# Recognizing the sheet of a Bradyrhizobium DUF4440 protein

A tryptophan lies among leucines and isoleucines on a β-sheet of the target, a DUF4440 domain-containing protein from Bradyrhizobium. Threonines on the same sheet offer hydroxyl groups within this largely nonpolar surface. The starting design, a 69-residue minibinder, meets it mainly with its own strands.

Target sequence: MDGQGNDRSGGDPKQKVEAIASEYAASFNKQDGAGIAALFAAGGIHVNPAGPRSDIAEFYQGAFKAGFDHEEITVDQAWPLGSDMALAIGAYRLAGKNQNGAPIETGGIWTATYVTEGGKLKIRLLSAMPKPPPPK

Starting binder: LFVFFFYLYYGIYVQIVELDDGTYRVIVFFPPDGDKWRVEVYDFKPDELTPENLMKIVDDALRRRRRRR

Here is the predicted structure of the unmutated complex.
């Protein structure tokens, strides 16, 4: 907090990342896949256990059809990377009900790389994976 | 992308982003050694981005963190 002065770079990107995460969750919670896709940079990719996806809005329409209707996102840490990129890590939770009405839930750690596009921070690569295995 | 592999075995997350000049930026998120994640960034020419070099990054970092037995 202290030392935030009038730096050219703007310092700690965590507030910007939190704003993106908030809009992401808000778009998810109103089932607005296009709203989620708009947070990604050109060529932005979502990586999940089924592989990389560039078709962000279509990917989320599949999740909504599967019954997921609620997302919670926490930003744990963010780092600047040069003048135009940022990195972040946090936790996510998705919940809903399947076609039989049974509750469904998943969650884990997300990591992301961001770029600046048109003066705005955008998601270049997002990975959302199940919780990590224990270390050996 | 190799994020999935490293996540499963070591609790380490890896992202690889291609830069405009064709180099690959490898970003490695290491689980907390205390209360905070650490990140390391490596840039590779395309012919340097090999499974061996990626495993070396992870292995060297794990060696630096390994507790004495």

All structures and binding outcomes here are computer predictions, not measurements. Each round makes two mutations in the current lead, initially the starting design, and compares the variant with that lead.

## Round 1: isoleucine in place of Tyr7, methionine in place of Gln15

Following these mutations, the binder is predicted to bind far less tightly, and no reliable complex emerges. In its first strand, Tyr7 rests on target Met129; in its second, Gln15 hydrogen-bonds to target Thr111 and Thr113, including their backbone. Methionine cannot reproduce that polar network, a plausible cause, though the tyrosine is lost too.

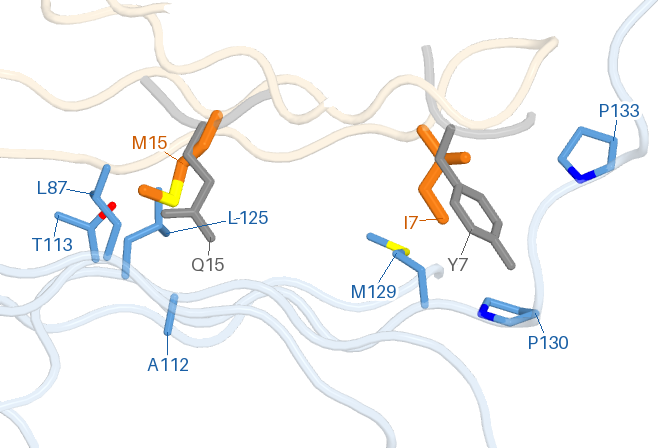
Methionine and isoleucine in place of Gln15 and Tyr7, overlaid on the earlier pose near target Thr113 and Met129, with old side chains gray, new ones orange and target residues blue. Each close-up shows one of several predicted models, with close polar atoms joined by dashes; the text counts only contacts that most of the models share.

## Round 2: histidine in place of Leu8, glutamate in place of Asp47

This variant's predicted binding is judged equivalent to the current lead's. Neither original residue holds a steady target contact. His8, in the first strand, only grazes target Pro133, and the binder's Glu47 remains uninvolved in its loop. The starting design stays.

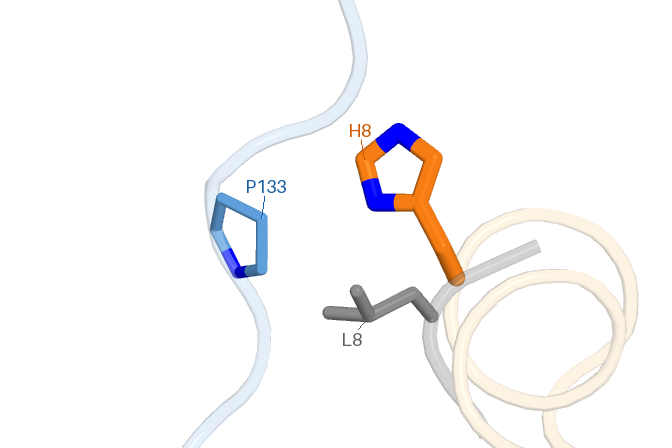
Histidine in place of Leu8, near target Pro133.

## Round 3: histidine in place of Gln15, valine in place of Ile16

Per the model, this pair probably enhances recognition, and it becomes the current lead. His15 gives up glutamine's bonds to the target backbone but still hydrogen-bonds to Thr111 and Thr113 and packs against target Ala112 and Leu125. A rigid ring that is both polar and flat may suit hydroxyls in nonpolar surroundings.

Val16, like the isoleucine before it, merely brushes Leu125. Elsewhere, binder Phe5 takes over from Phe4 on target Met129, while binder Arg25 and Trp37 reach target Met85 and Ile109, respectively.

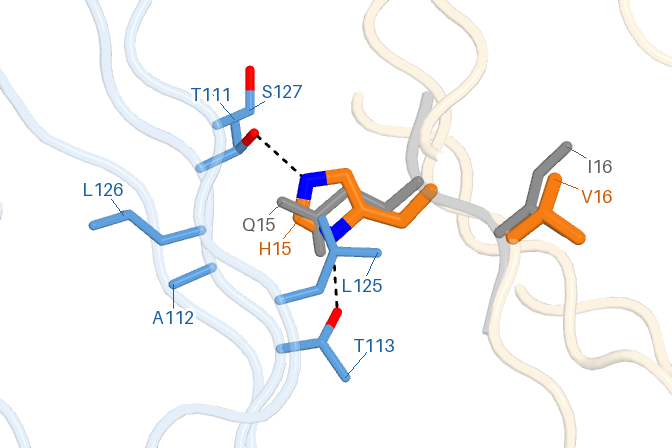
Histidine and valine in place of Gln15 and Ile16, near target Thr111, Thr113 and Leu125.

## Round 4: isoleucine in place of both Tyr13 and Val17

With these second-strand mutations, predicted binding holds steady, and the lead is unchanged. Tyr13 spans target Ile109, Thr111 and Met129, whereas the smaller Ile13 reaches only Thr111. Ile17 keeps valine's contact with target Leu125 and adds Arg124. A loss and a gain may be cancelling.

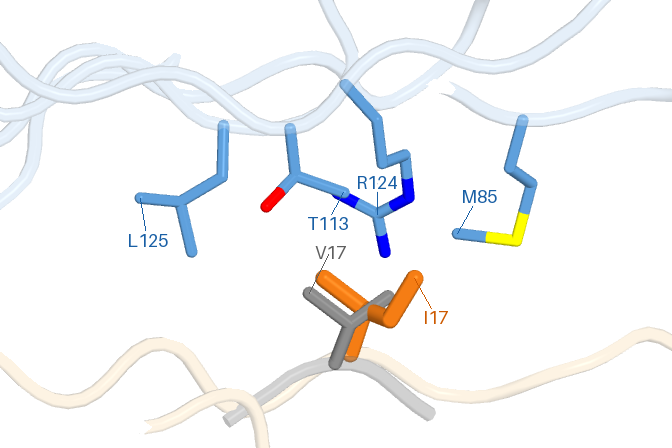
Isoleucine in place of Val17, near target Arg124 and Leu125.

## Round 5: asparagine in place of Tyr13, serine in place of Trp37

Following this exchange, the binder is expected to bind much less tightly. Trp37, in a binder loop, covers target Gln77, Trp79, Ile89 and Ile109. Serine preserves the backbone hydrogen bond to Gln77 but packs only on Ile89. Asn13 gains a hydrogen bond to target Thr111 while losing Ile109 and Met129. The new bond apparently cannot repay the loss of two aromatic surfaces.

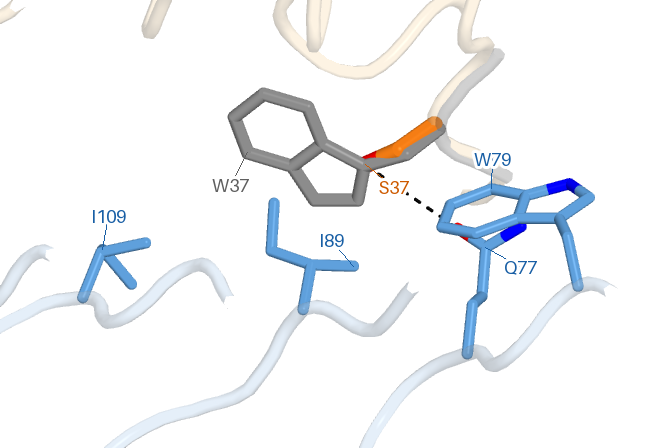
Serine in place of Trp37, near target Gln77, Trp79 and Ile89.

## Round 6: isoleucine in place of Phe2, tyrosine in place of Phe29

This variant is judged far worse in predicted binding and finds no dependable placement. Phe2, near the binder's terminus, has no steady contact, but third-strand Phe29 sits against target Trp79, Leu87 and Thr111. Tyrosine's added hydroxyl may crowd this patch or be buried without a partner.

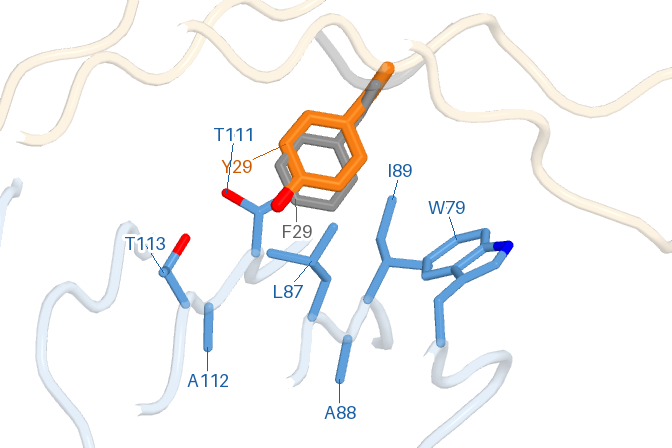
Tyrosine in place of Phe29, overlaid on the earlier pose near target Trp79 and Leu87.

## Round 7: histidine in place of Phe5, glutamine in place of Val39

Per the model, these mutations probably impair recognition severely, leaving the complex uncertain. In the current lead, first-strand Phe5 touches target Val47 and Met129, and fourth-strand Val39 touches target Trp79 and Leu87. Both replacements bring polar groups to oily surfaces, so either could be responsible.

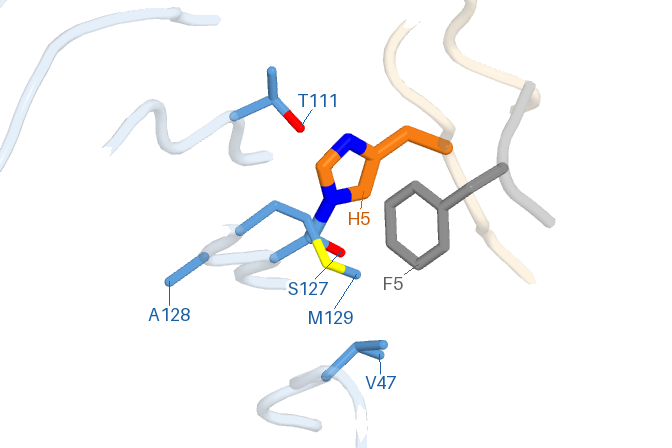
Histidine in place of Phe5, near target Val47 and Met129.

## Round 8: valine in place of Phe29, serine in place of Trp37

With Val29 and Ser37, predicted binding weakens sharply, and the model cannot settle on an arrangement. Both original rings lie against target Trp79. Shrinking them together presumably leaves much of that tryptophan and its nonpolar neighbors uncovered.

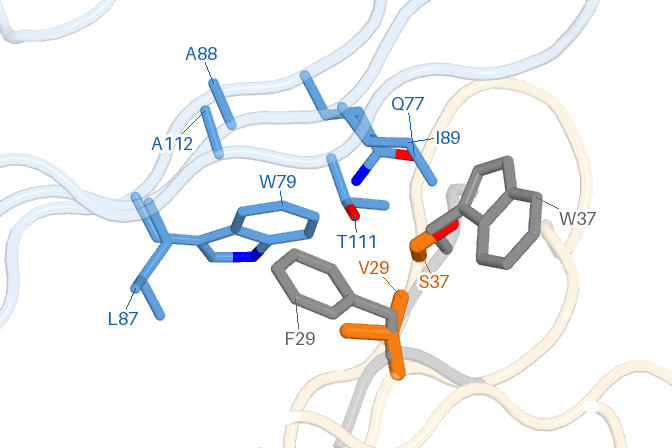
Valine and serine in place of Phe29 and Trp37, overlaid on the earlier pose near target Trp79 and Ile89.

## Round 9: glutamate in place of Leu1, tyrosine in place of Ile27

Following these changes, the binder is predicted to hold the target far less tightly, with no credible docking. Terminal Leu1 makes no lasting contact, whereas third-strand Ile27 fits against target Leu87 and Thr113. Tyrosine may be too bulky there, although the new charge at the terminus is not tested separately.

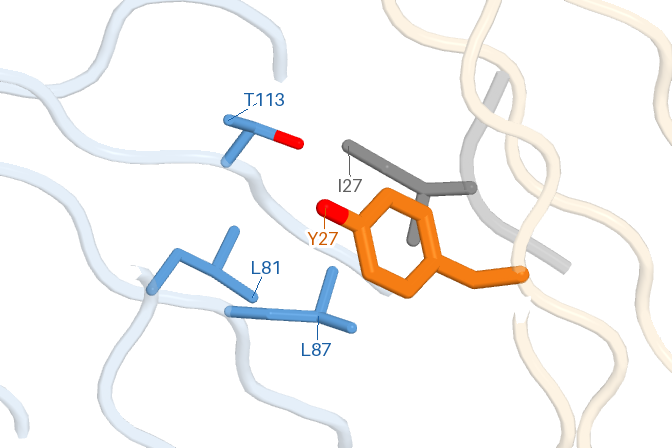
Tyrosine in place of Ile27, near target Leu87 and Thr113.

## Round 10: isoleucine in place of Val3, tyrosine in place of Phe29

This variant's computed binding is judged far worse, again without a trustworthy complex. First-strand Val3 has no steady target contact in the current lead. Tyr29 has now fared badly alongside two different peripheral mutations, strengthening the inference that the patch beside target Trp79 disfavors its hydroxyl.

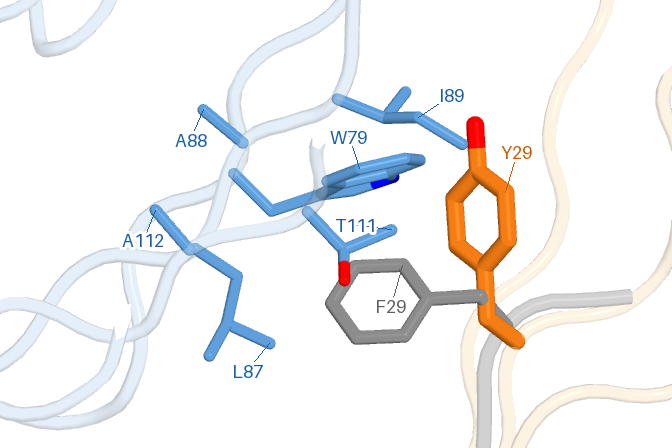
Tyrosine in place of Phe29, overlaid on the earlier pose near target Trp79 and Thr111.

## Round 11: leucine in place of Phe29, glutamine in place of Lys36

Per the model, this pair probably impairs recognition greatly. Yet Leu29 still touches target Trp79, Leu87 and Thr111, and Gln36, in the binder's loop, adds a hydrogen bond to lysine's packing against target Gln77. Target Leu81 trades binder Val41 for Ile27. These contacts do not explain the drop; perhaps leucine fills the space less well than a flat ring.

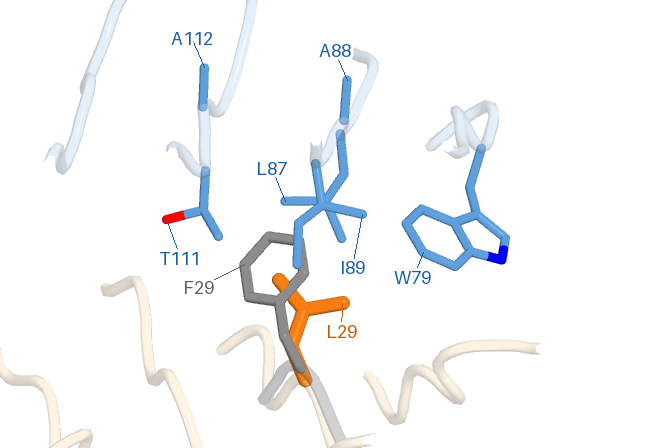
Leucine in place of Phe29, near target Trp79, Leu87 and Thr111.

## Round 12: proline in place of Arg25, methionine in place of Ile27

With these third-strand mutations, predicted binding weakens drastically, and no convincing complex forms. Arg25 leans on target Met85, and Ile27 on Leu87 and Thr113. Proline removes a backbone NH, while methionine lacks the β-branching that favors strands. The binder's own sheet may therefore suffer along with its contacts.

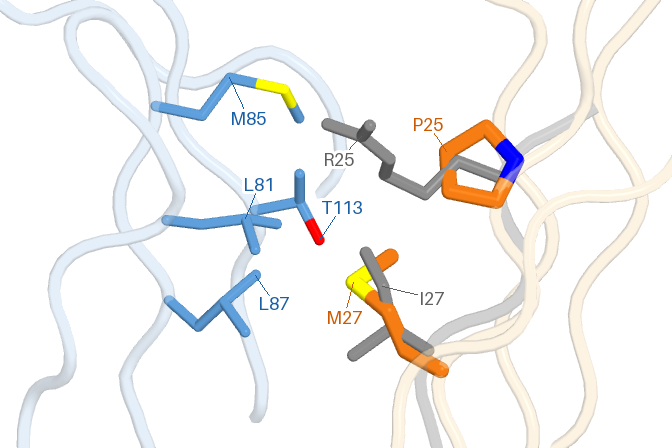
Proline and methionine in place of Arg25 and Ile27, overlaid on the earlier pose near target Met85 and Leu87.

## Round 13: glutamine in place of Phe5, tyrosine in place of His15

Following these substitutions, the binder is expected to bind far more weakly, and its position becomes uncertain. Glutamine removes the ring that covers target Val47 and Met129. Tyrosine carries its polar group farther out than histidine and may overshoot target Thr111 and Thr113. The two effects cannot be separated.

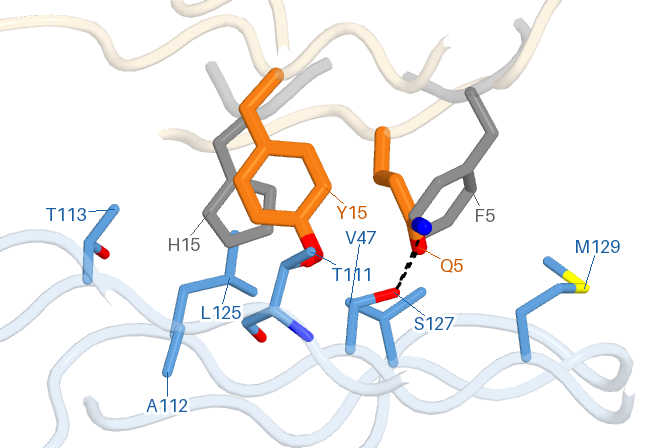
Tyrosine and glutamine in place of His15 and Phe5, near target Thr111, Thr113 and Met129.

## Round 14: glutamine in place of Leu1, isoleucine in place of Phe29

This variant's predicted binding is judged worse, though the decline is milder than with the earlier Phe29 replacements. Position 1 stays out of contact. Ile29 keeps target Leu87 and Thr111 and adds Ile89, but loses Trp79. The binder also releases target Gln77 from Lys36 and Met129 from Phe5. Nonpolar character alone seems insufficient at position 29.

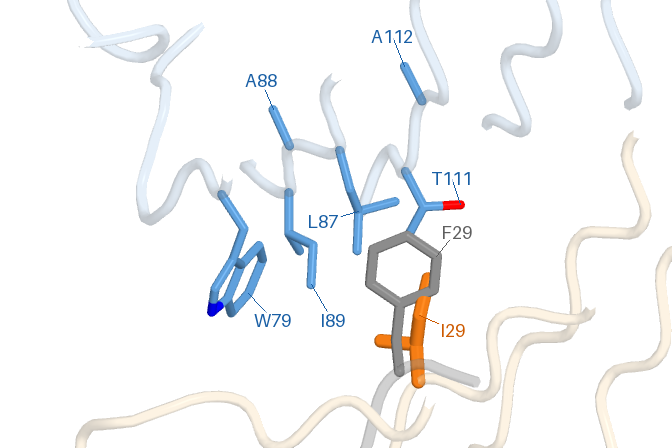
Isoleucine in place of Phe29, near target Trp79, Leu87 and Ile89.

## Round 15: isoleucine in place of Val3, arginine in place of Phe29

Per the model, these mutations probably impair recognition profoundly, with no well-defined complex. Ile3 is a conservative change at a position without steady contact. Arginine is the likelier cause, since it would bury a charge against target Trp79 and Leu87, where phenylalanine offers only hydrocarbon.

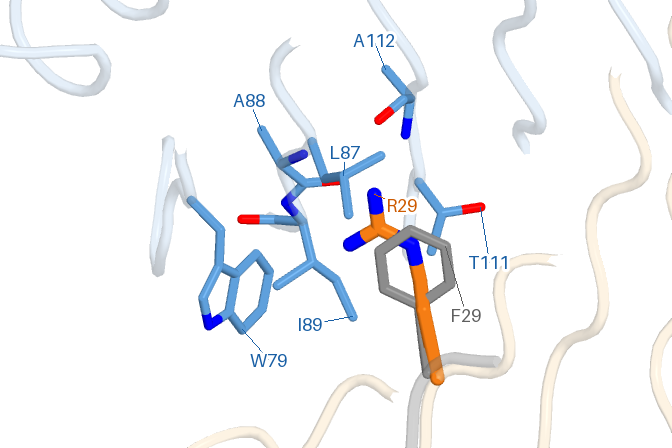
Arginine in place of Phe29, overlaid on the earlier pose near target Trp79 and Leu87.

## Round 16: glutamine in place of His15, isoleucine in place of Val58

With Gln15 and Ile58, predicted binding weakens greatly. Glutamine keeps the hydrogen bonds to target Thr111 and Thr113 and regains one to the Thr111 backbone, while binder Arg25 loses target Met85. Position 58, in the binder's helix, contacts the target in neither form. The contacts hardly account for so large a decline. It agrees with round 3 in favoring histidine, although Ile58 could disturb the fold.

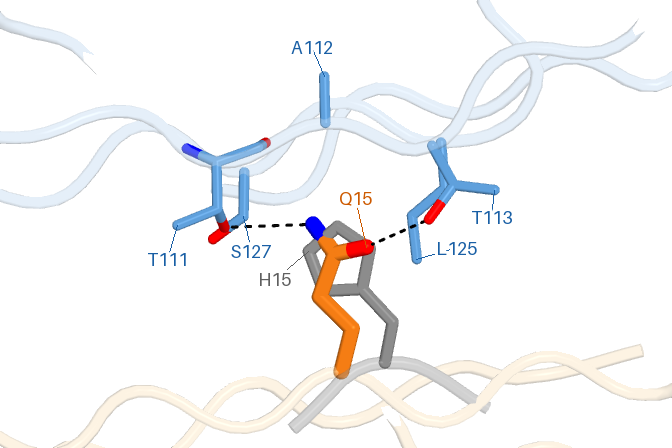
Glutamine in place of His15, near target Thr111, Thr113 and Leu125.

## Round 17: glutamine in place of His15, methionine in place of Trp37

Following this pair, the binder is predicted to bind much less tightly and has no reliable orientation. It gives up the histidine ring at the target's threonines, and flexible methionine probably cannot match tryptophan's broad coverage of target Trp79, Ile89 and Ile109. The design from round 3 remains the current lead.

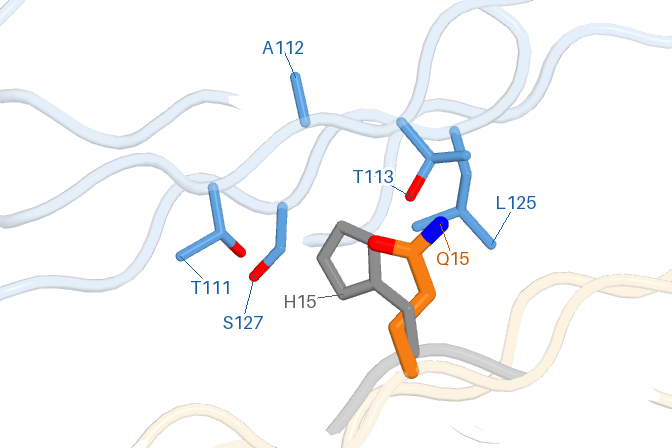
Glutamine in place of His15, overlaid on the earlier pose near target Thr111 and Thr113.

## Round 18: glycine in place of Tyr9, isoleucine in place of Val17

This variant's predicted binding is judged better, and it becomes the current lead. Ile17, slightly larger than valine, keeps target Leu125 and adds Thr113. First-strand position 9 has no steady contact before or after, yet the binder's terminus now engages: Leu1 forms a backbone hydrogen bond to target Arg124, and Val3 packs on target Ile45 and Arg124.

Glycine may let the strand adjust its course. Because Ile17 also appears in the neutral round 4, with a different partner, neither mutation can take sole credit.

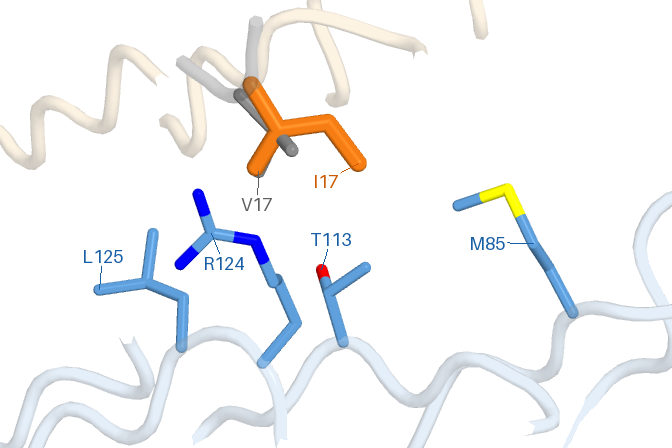
Isoleucine in place of Val17, near target Thr113 and Leu125.

## What the target asks of a binder

The best design overall comes from round 18. It carries Gly9, His15, Val16 and Ile17, has a confidently modelled interface, and is predicted to bind far better than the starting design.

Final binder: LFVFFFYLGYGIYVHVIELDDGTYRVIVFFPPDGDKWRVEVYDFKPDELTPENLMKIVDDALRRRRRRR

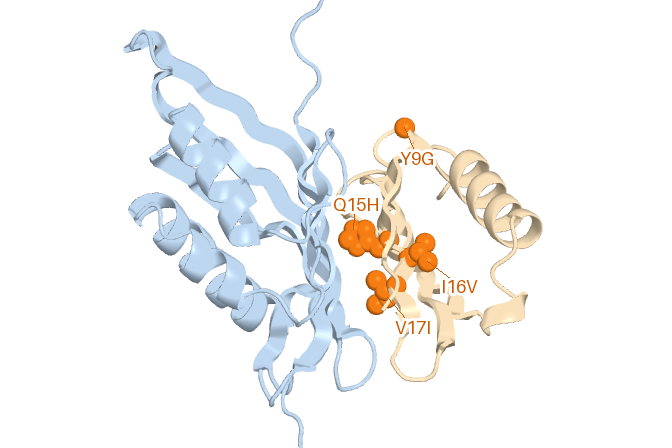
The final complex, with the target pale blue, the binder pale orange and side chains that differ from the start as orange spheres.

The predictions favor aromatic cover around target Trp79, Leu87 and Ile89, supplied by binder Phe29 and Trp37 and flanked by the branched Ile27 and Val39. At target Thr111 and Thr113 they favor His15, which combines hydrogen bonding with a compact ring. Binder Ile17 adds nonpolar packing at target Leu125, and Phe5 and Tyr13 cover target Met129, though isoleucine at position 13 is tolerated alongside Ile17.

With mutations always paired, the cautions are inferences. The predictions disfavor a hydroxyl, a charge or a smaller aliphatic group at position 29, loss of the ring at 37, polar replacements at 5 and 39, and tyrosine, methionine or proline in the tested part of the third strand. Extra hydrogen bonds do not rescue variants that surrender aromatic packing on this sheet.